The target was a putative quinol monooxygenase from Bacillaceae, and the sequence used may be just one domain of it. The site was a mostly helical surface, with a hydrophobic patch bordered by charged and polar side chains.

Target sequence: MHMVHVAIHVKEEFITPFKEAIKENASHSIQEEGVIAFDVLQDQEDNKRFTLVEIYKTPQDQKRHRETDHFLRFKSVIPQMLAEPYTIQTFDRIFSGIPRT

Starting design, a 77-residue minibinder: SKAAKKAIDMLRVEFLLLIRRVSKKLGVSDKKTNKYLAIANKEFNKAGLKSAKEAKALIAKIKKLLKKKGLDLSKYQ

The two are predicted to dock like this:
């Protein structure tokens, strides 16, 4: 599995437009065969900061994701919304738990 | 100025999101929607806008260009 976190910091005036853009991208992204998870998180202490938690089957599935029409639509609208460049981290998952209910 | 840049950026973002919403409403393909967005971004990138007034004038010009290419934004805000 290929685990990715994307840290995004938007300008305050663009919080609502950003949520529109990212929800549209995320809703299509979860339909990609190579995407296991695509969570959009808003920081509870700073509502201008978001973390995307993306899980792909392989690194090549992330490359395919970045070539999709829905990703390109997202990328075409967000540049002016960003307060600073986004950052990407990749991870190895050393533990995976499913809590019992 | 910072105020002018902020106003220009707001107008640009709102217009790009309008293209997406209207394209979806009219059943425009994803590929053609990206073509419309690319046309709009190209015009914004080359314009060197200095005011909200200039941004509004450019948006009106882009609406005419997109109408010629099959996306009529005249009924939408």
């Amino acid at each position: 599995m290929h685990m990715v976190h994307v840290a995004i910091h938007v300008k305050e005036e663009f919080i609502t437009p950003f949520k529109e853009a990212i929800k549209e991208n995320a809703s299509h992204s979860i339909q990609e065969e190579g995407v296991i998870a695509f969570d959009v998180l808003q920081d509870q202490e700073d509502n201008k900061r978001f973390t995307l938690v993306e899980i792909y089957k392989t690194p090549q599935d992330q490359k395919r994701h970045r070539e999709t029409d829905h990703f390109l639509r997202f990328k075409s609208v967000i540049p002016q919304m960003l307060a600073e460049p986004y950052t990407i981290q990749t991870f190895d998952r050393i533990f995976s738990g499913i809590p019992r209910t | 100025s910072k105020a002018a840049k902020k106003a220009i950026d707001m107008l640009r973002v709102e217009f790009l999101l309008l293209i997406r919403r209207v394209s979806k409403k009219l059943g425009v393909s994803d590929k053609k929607t990206n073509k419309y967005l690319a046309i709009a971004n190209k015009e914004f990138n080359k314009a060197g806008l200095k005011s909200a007034k200039e941004a509004k004038a450019l948006i009106a010009k882009i609406k005419k260009l997109l109408k010629k290419k099959g996306l009529d934004l005249s009924k939408y805000q």

All structures and effects described here were computed rather than measured, so real binding may differ.

The binder's first helix lay across the target's F14, P17, V77 and M81, reaching its K11, E13, E20, E24 and Q80 around the edges. The second helix met the target's D69, R73 and S76. Every substitution below was in the binder, and each design was built on the running best and compared with it.

Binding after D9S+M10L was predicted to be much weaker. The binder's D9 had formed a salt bridge with the target's K11 and touched its F14 and Q80, while M10 rested against the target's E13 and F14. Serine cannot supply that charge pair, but the variant could not be placed reliably, and neither substitution could be blamed alone.

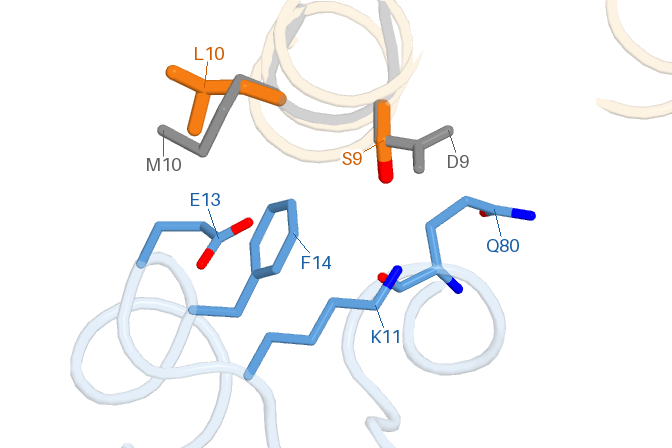
D9S+M10L overlaid on the starting pose near the target's K11, E13, F14 and Q80, with old side chains gray, new ones orange and target residues blue. Here and below, any dashes link polar atoms that lie close in one sampled model; the discussion ignores those that don't recur across predictions.

Following R12F+L16Y, the binder was expected to bind much less tightly. Its R12 had hydrogen-bonded to the target's Q80, and L16 had sat against the target's V77. The new binding position was too uncertain to read contacts from. Phenylalanine's inability to make that hydrogen bond and tyrosine's extra bulk were both possible causes.

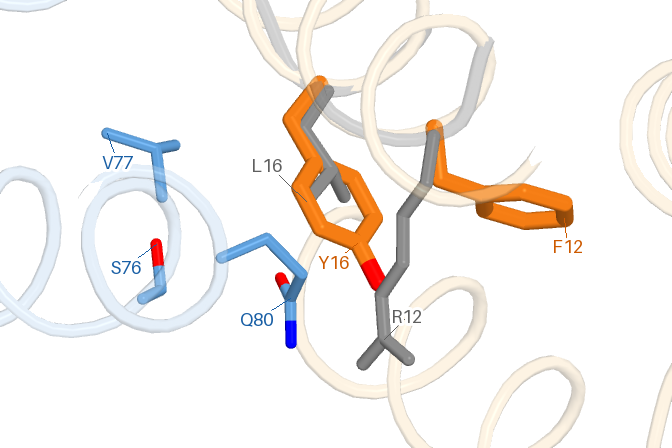
R12F+L16Y overlaid on the starting pose, with the target's S76, V77 and Q80.

Under D9Y+V13E, modelled binding was far worse, with no trustworthy arrangement of the complex. The pair removed the charge facing the target's K11 and put a carboxylate where the binder's V13 had touched the target's F14 and M81. Burying a charge among nonpolar groups is usually costly, though either change could have been responsible.

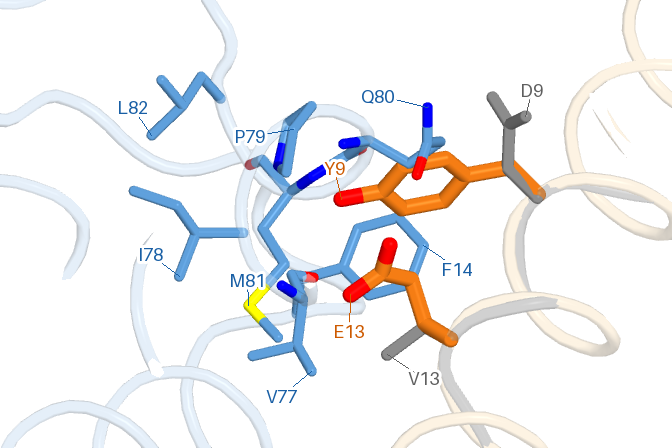
D9Y+V13E overlaid on the starting pose, with target residues including F14, V77, Q80 and M81.

Binding after M10K was predicted to be much stronger, and this design became the running best. Methionine had leaned on the target's E13 and F14, whereas lysine only grazed F14. Elsewhere, the binder's R20 gained contact with the target's R73, its L17 left the target's P17, and its R21 lost a salt bridge to the target's E20. These contacts did not explain the gain. Lysine may suit a rim position near the acidic E13, but no salt bridge appeared there.

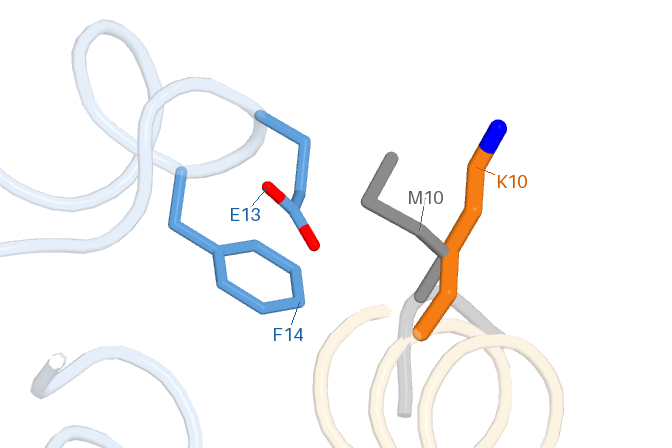
M10K beside the target's E13 and F14.

Following R12N+L16F, the binder, now carrying K10, was expected to bind much less tightly, and its placement became unreliable. Asparagine may have been too short to reach the target's Q80 as arginine had, or the ring at position 16 may have fitted poorly against the target's V77. The two effects could not be separated.

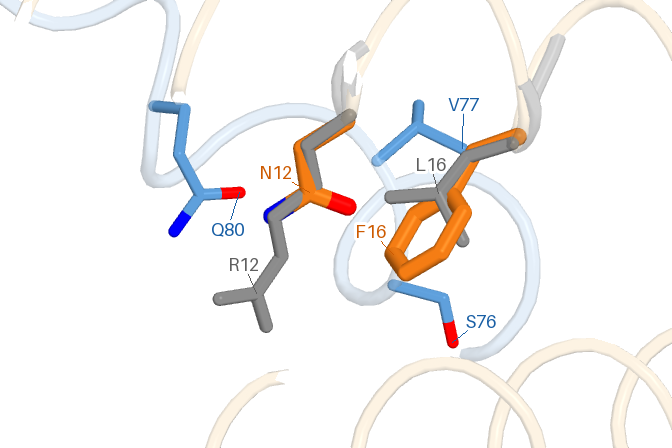
R12N+L16F overlaid on the running best's pose, with the target's S76, V77 and Q80.

Under T33W, predicted binding was far worse. Threonine had only brushed the target's R73, and tryptophan made fuller contact with it. However, the binder's R20 and N34 both lost their packing against R73, although N34 gained a hydrogen bond to the target's D69. The large ring seemed to win its contact at its neighbours' expense.

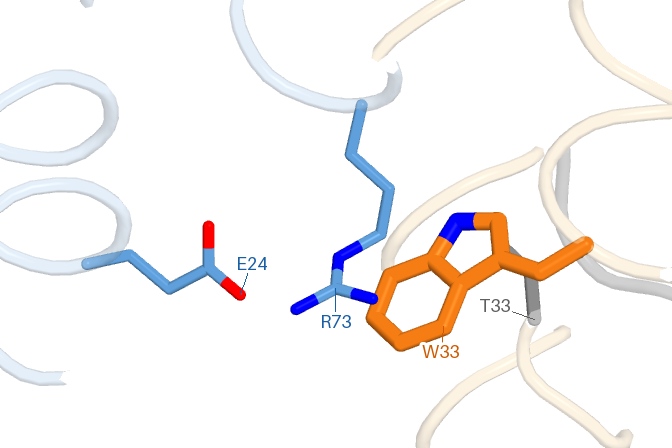
T33W with the target's E24 and R73.

Binding after N45D was computed to be about the same. Neither asparagine nor aspartate made lasting contact with the target, which probably explained why the added charge mattered so little. The substitution was not kept.

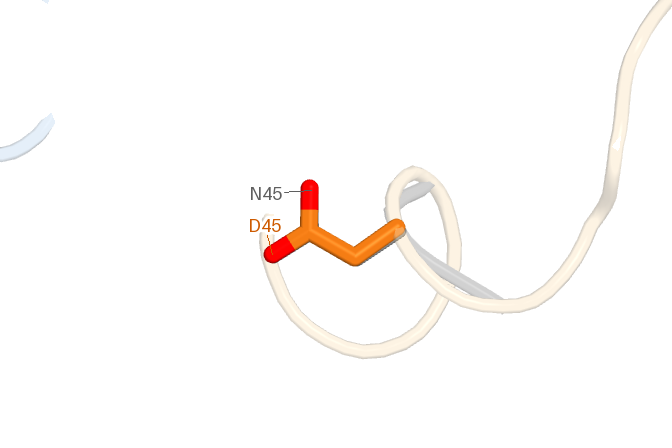
N45D, with no target residue close enough to be drawn.

Following L17W, the binder was expected to bind much less tightly. Leucine had sat against the target's V77 and M81. Tryptophan kept those, spread onto the target's P17, E20 and A21, and hydrogen-bonded to E20, while the binder's R20 lost its packing against the target's R73. Touching more of the target did not help, perhaps because the ring was too large for the helix to settle as before.

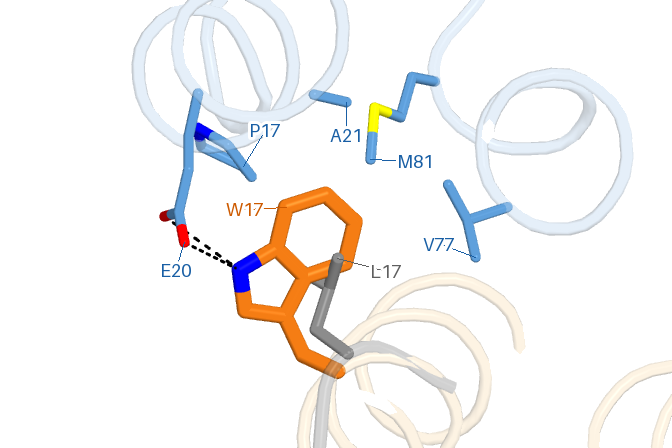
L17W among the target's P17, E20, A21, V77 and M81.

Under R20M+L65I, modelled binding was better, and both substitutions joined M10K in the running best. The binder's R20 had made a salt bridge with the target's E24 and touched its V77, but also lay close to its positively charged R73. Methionine fitted against E24 and R73 without that repulsion. The binder's V13 and L17 gained contact with the target's P17, and K10 settled against the target's F14, while N34 lost touch with the target's L72. Position 65, in the third helix, had no persistent target contact either way. Relief of the repulsion was a plausible explanation, but R20M was never tested alone.

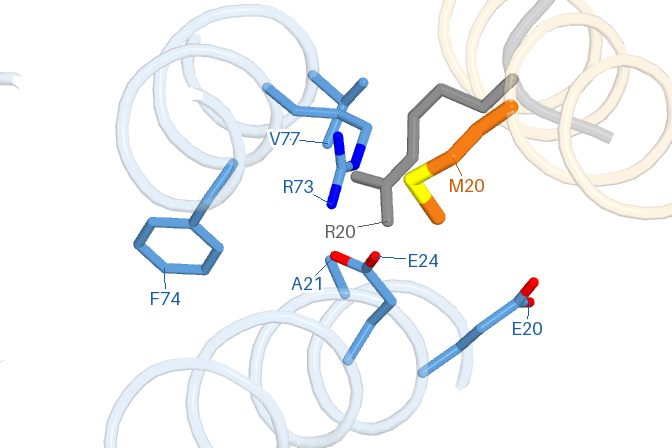
R20M with the target's E20, A21, E24, R73, F74 and V77.

Binding after V13Q was predicted to be much weaker, and the complex no longer had a dependable geometry. Valine had nestled among the target's F14, P17 and M81. A longer, polar side chain would find few hydrogen-bond partners there, which also fitted the earlier result for the design containing V13E.

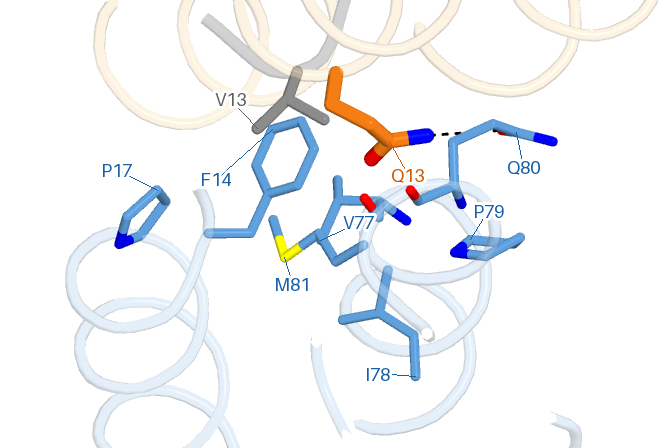
V13Q with target residues including F14, P17, V77 and M81.

Following N34Q, the binder was expected to bind less tightly. Asparagine had hydrogen-bonded to the backbone of the target's D69 and rested against its R73. Glutamine instead bonded to the R73 backbone and to the target's S76, and touched its L72. The binder's T33 gained contact with R73 while M20 lost it. The extra methylene apparently moved the amide to a less favorable spot.

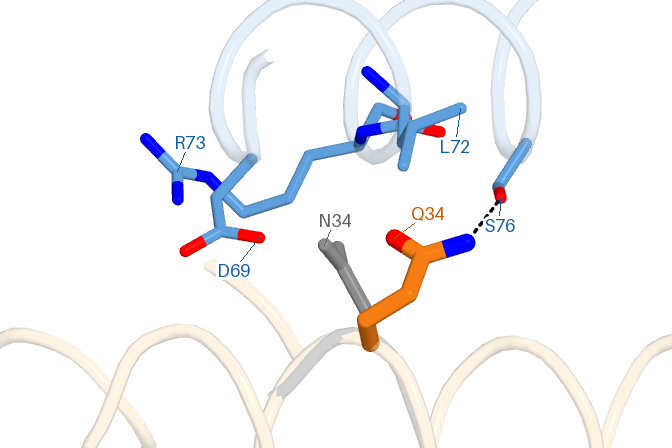
N34Q with the target's D69, L72, R73 and S76.

Under K6F+L37Q, predicted binding was far worse. Phenylalanine touched the target's E13 just as lysine had. At position 37, leucine's packing against the target's R73 and V77 gave way to a hydrogen bond with its S76. The binder's T33 also gained contact with R73, and N34 a hydrogen bond to the target's D69. Losing the leucine's nonpolar contact looked the likelier cause, though the pair left that unproven.

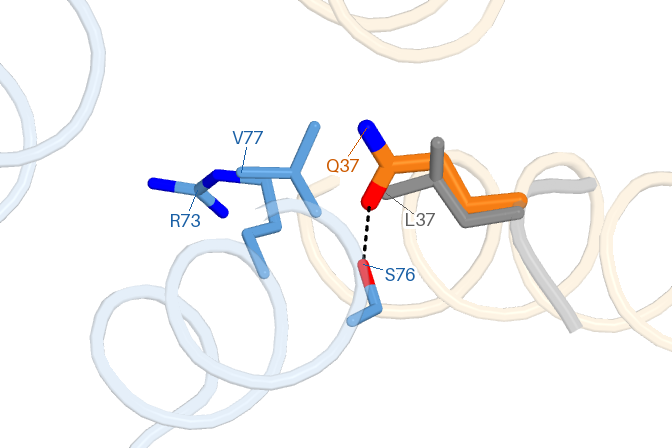
L37Q with the target's R73, S76 and V77.

Binding after K6I was computed to be essentially unchanged, so K6 stayed. Isoleucine kept the contact with the target's E13, while the binder's D9 lost its salt bridge to the target's K11. This suggested that neither the charge at position 6 nor that salt bridge was essential, and it added some suspicion to L37Q in the previous design.

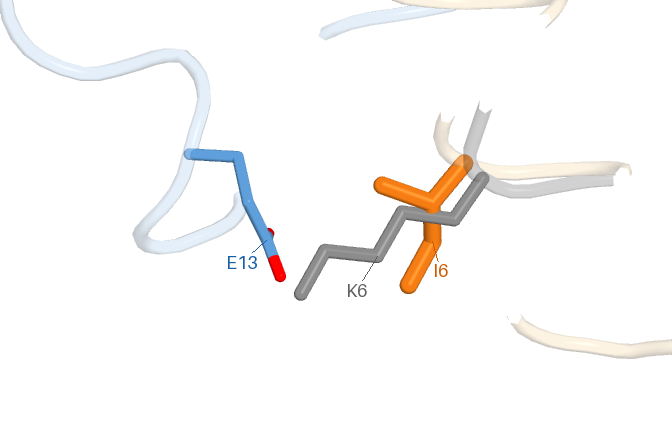
K6I beside the target's E13.

Following M20F, the binder was expected to bind less tightly. Phenylalanine touched the target's E24 and R73, as methionine had. Further along the helix, though, the binder's K6, D9 and V13 lost contact with the target's E13, F14 and P17, respectively. The rigid ring may have shifted the helix where flexible methionine could adapt.

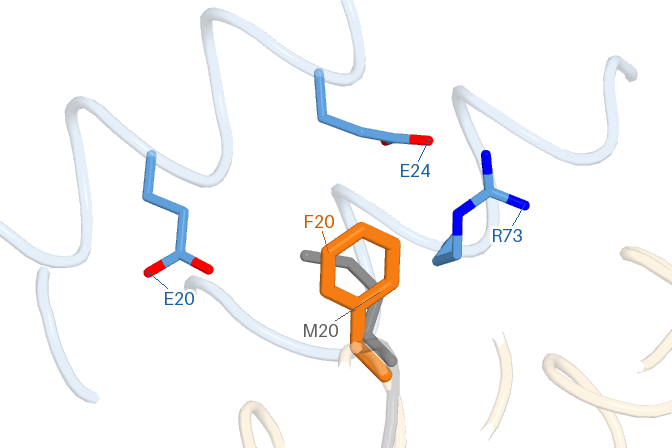
M20F with the target's E20, E24 and R73.

Under N34D, modelled binding was far worse. Aspartate gained a salt bridge with the target's R73, but gave up the hydrogen bond to the backbone of the target's D69 and brought a negative charge near that acidic residue. Asparagine can donate a hydrogen bond and a carboxylate cannot, so the lost donor and the repulsion probably outweighed the new charge pair.

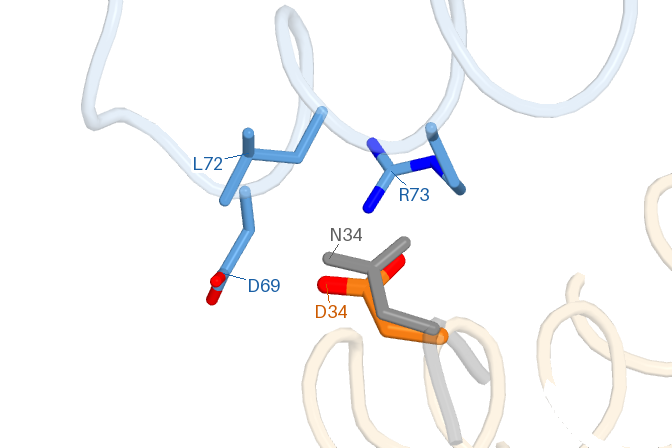
N34D with the target's D69, L72 and R73.

Binding after L17R was predicted to be weaker. In the running best, leucine touched the target's P17 and V77. Arginine kept P17 but left V77, and formed a salt bridge with the target's E20 as the binder's R21 lost its own. The binder's K10 and V13 also lost contact with the target's F14 and P17, respectively. In effect, packing seemed to have been spent on a salt bridge the binder already had.

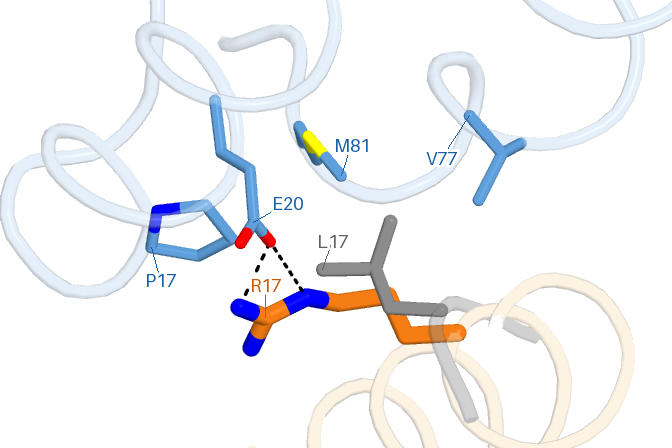
L17R with the target's P17, E20, V77 and M81.

Following R12T, the binder was expected to bind less tightly. Arginine had both lain against the target's Q80 and hydrogen-bonded to it, whereas threonine hardly reached it. With no other contacts changing, this pointed to the value of a long side chain here.

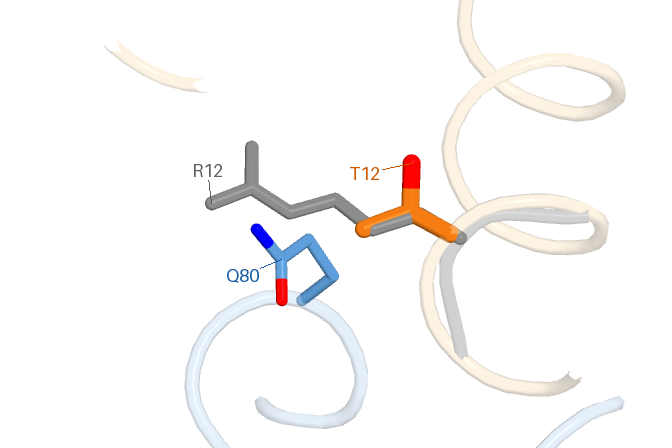
R12T beside the target's Q80.

Under D30E+N34Q, predicted binding was far worse. Like aspartate, glutamate at position 30 formed a salt bridge with the target's R73 while lying against its like-charged D69, and it added packing against R73. Glutamine again traded the D69 backbone bond for bonds to the R73 backbone and the target's S76, and the binder's T33 again gained R73 as M20 lost it. The drop was larger than with N34Q alone, suggesting that the longer acid added a cost in this pairing, though the contacts did not show why.

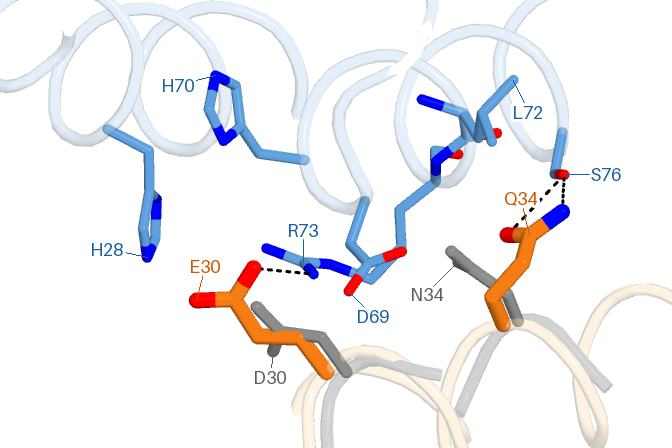
D30E+N34Q with the target's H28, D69, H70, L72, R73 and S76.

Binding after R12Y was predicted to be much weaker. Tyrosine still lay against the target's Q80 but made no hydrogen bond to it, and the binder's R21 gained some packing against the target's E20. Together with R12T, this suggested that position 12 needed a well-placed hydrogen bond as well as reach.

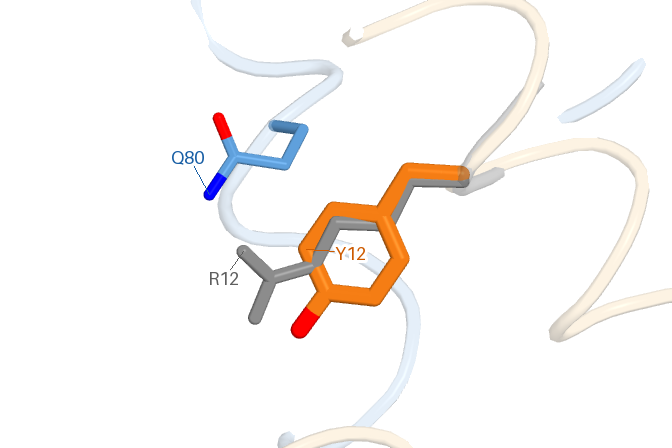
R12Y beside the target's Q80.

The best design overall was M10K+R20M+L65I. It was predicted to bind much more strongly than the starting design, and its interface was modelled with confidence.

Final sequence: SKAAKKAIDKLRVEFLLLIMRVSKKLGVSDKKTNKYLAIANKEFNKAGLKSAKEAKALIAKIKKILKKKGLDLSKYQ

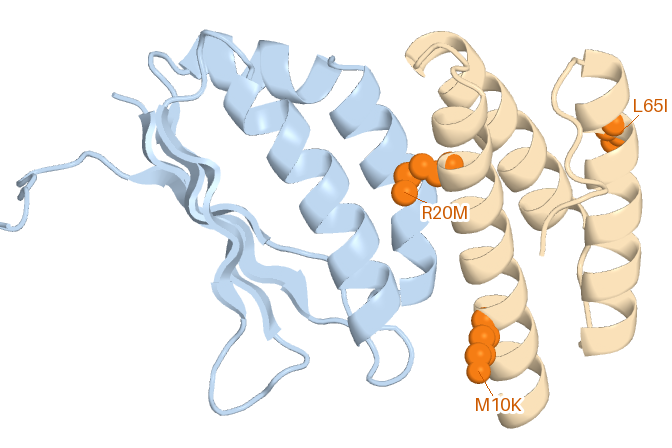
The whole final complex, with the target pale blue, the binder pale orange and the side chains that differ from the start as orange spheres.

Taken together, the predictions favored modestly sized aliphatic side chains on the target's hydrophobic patch: the binder's V13 against F14, P17 and M81, and its L17 against P17 and V77. The binder's L16 and L37 also covered the target's V77, although they were only changed in pairs. At the rim, the predictions favored lysine at binder position 10 and a long hydrogen-bond donor, R12, for the target's Q80. Near the target's E24 and R73, flexible, neutral methionine was preferred at position 20, with the caveat that it arrived alongside L65I.

On the second helix, the favored arrangement was a small residue at 33, asparagine at 34 to bond with the backbone of the target's D69, and D30 paired with the target's R73. Binder positions 6 and 45 each tolerated a change. The predictions argued against aromatic rings at binder positions 12, 17, 20 and 33, polar or charged groups on the hydrophobic patch, and another acid beside the target's D69. New hydrogen bonds and salt bridges repeatedly failed to pay off when they displaced contacts that already fitted.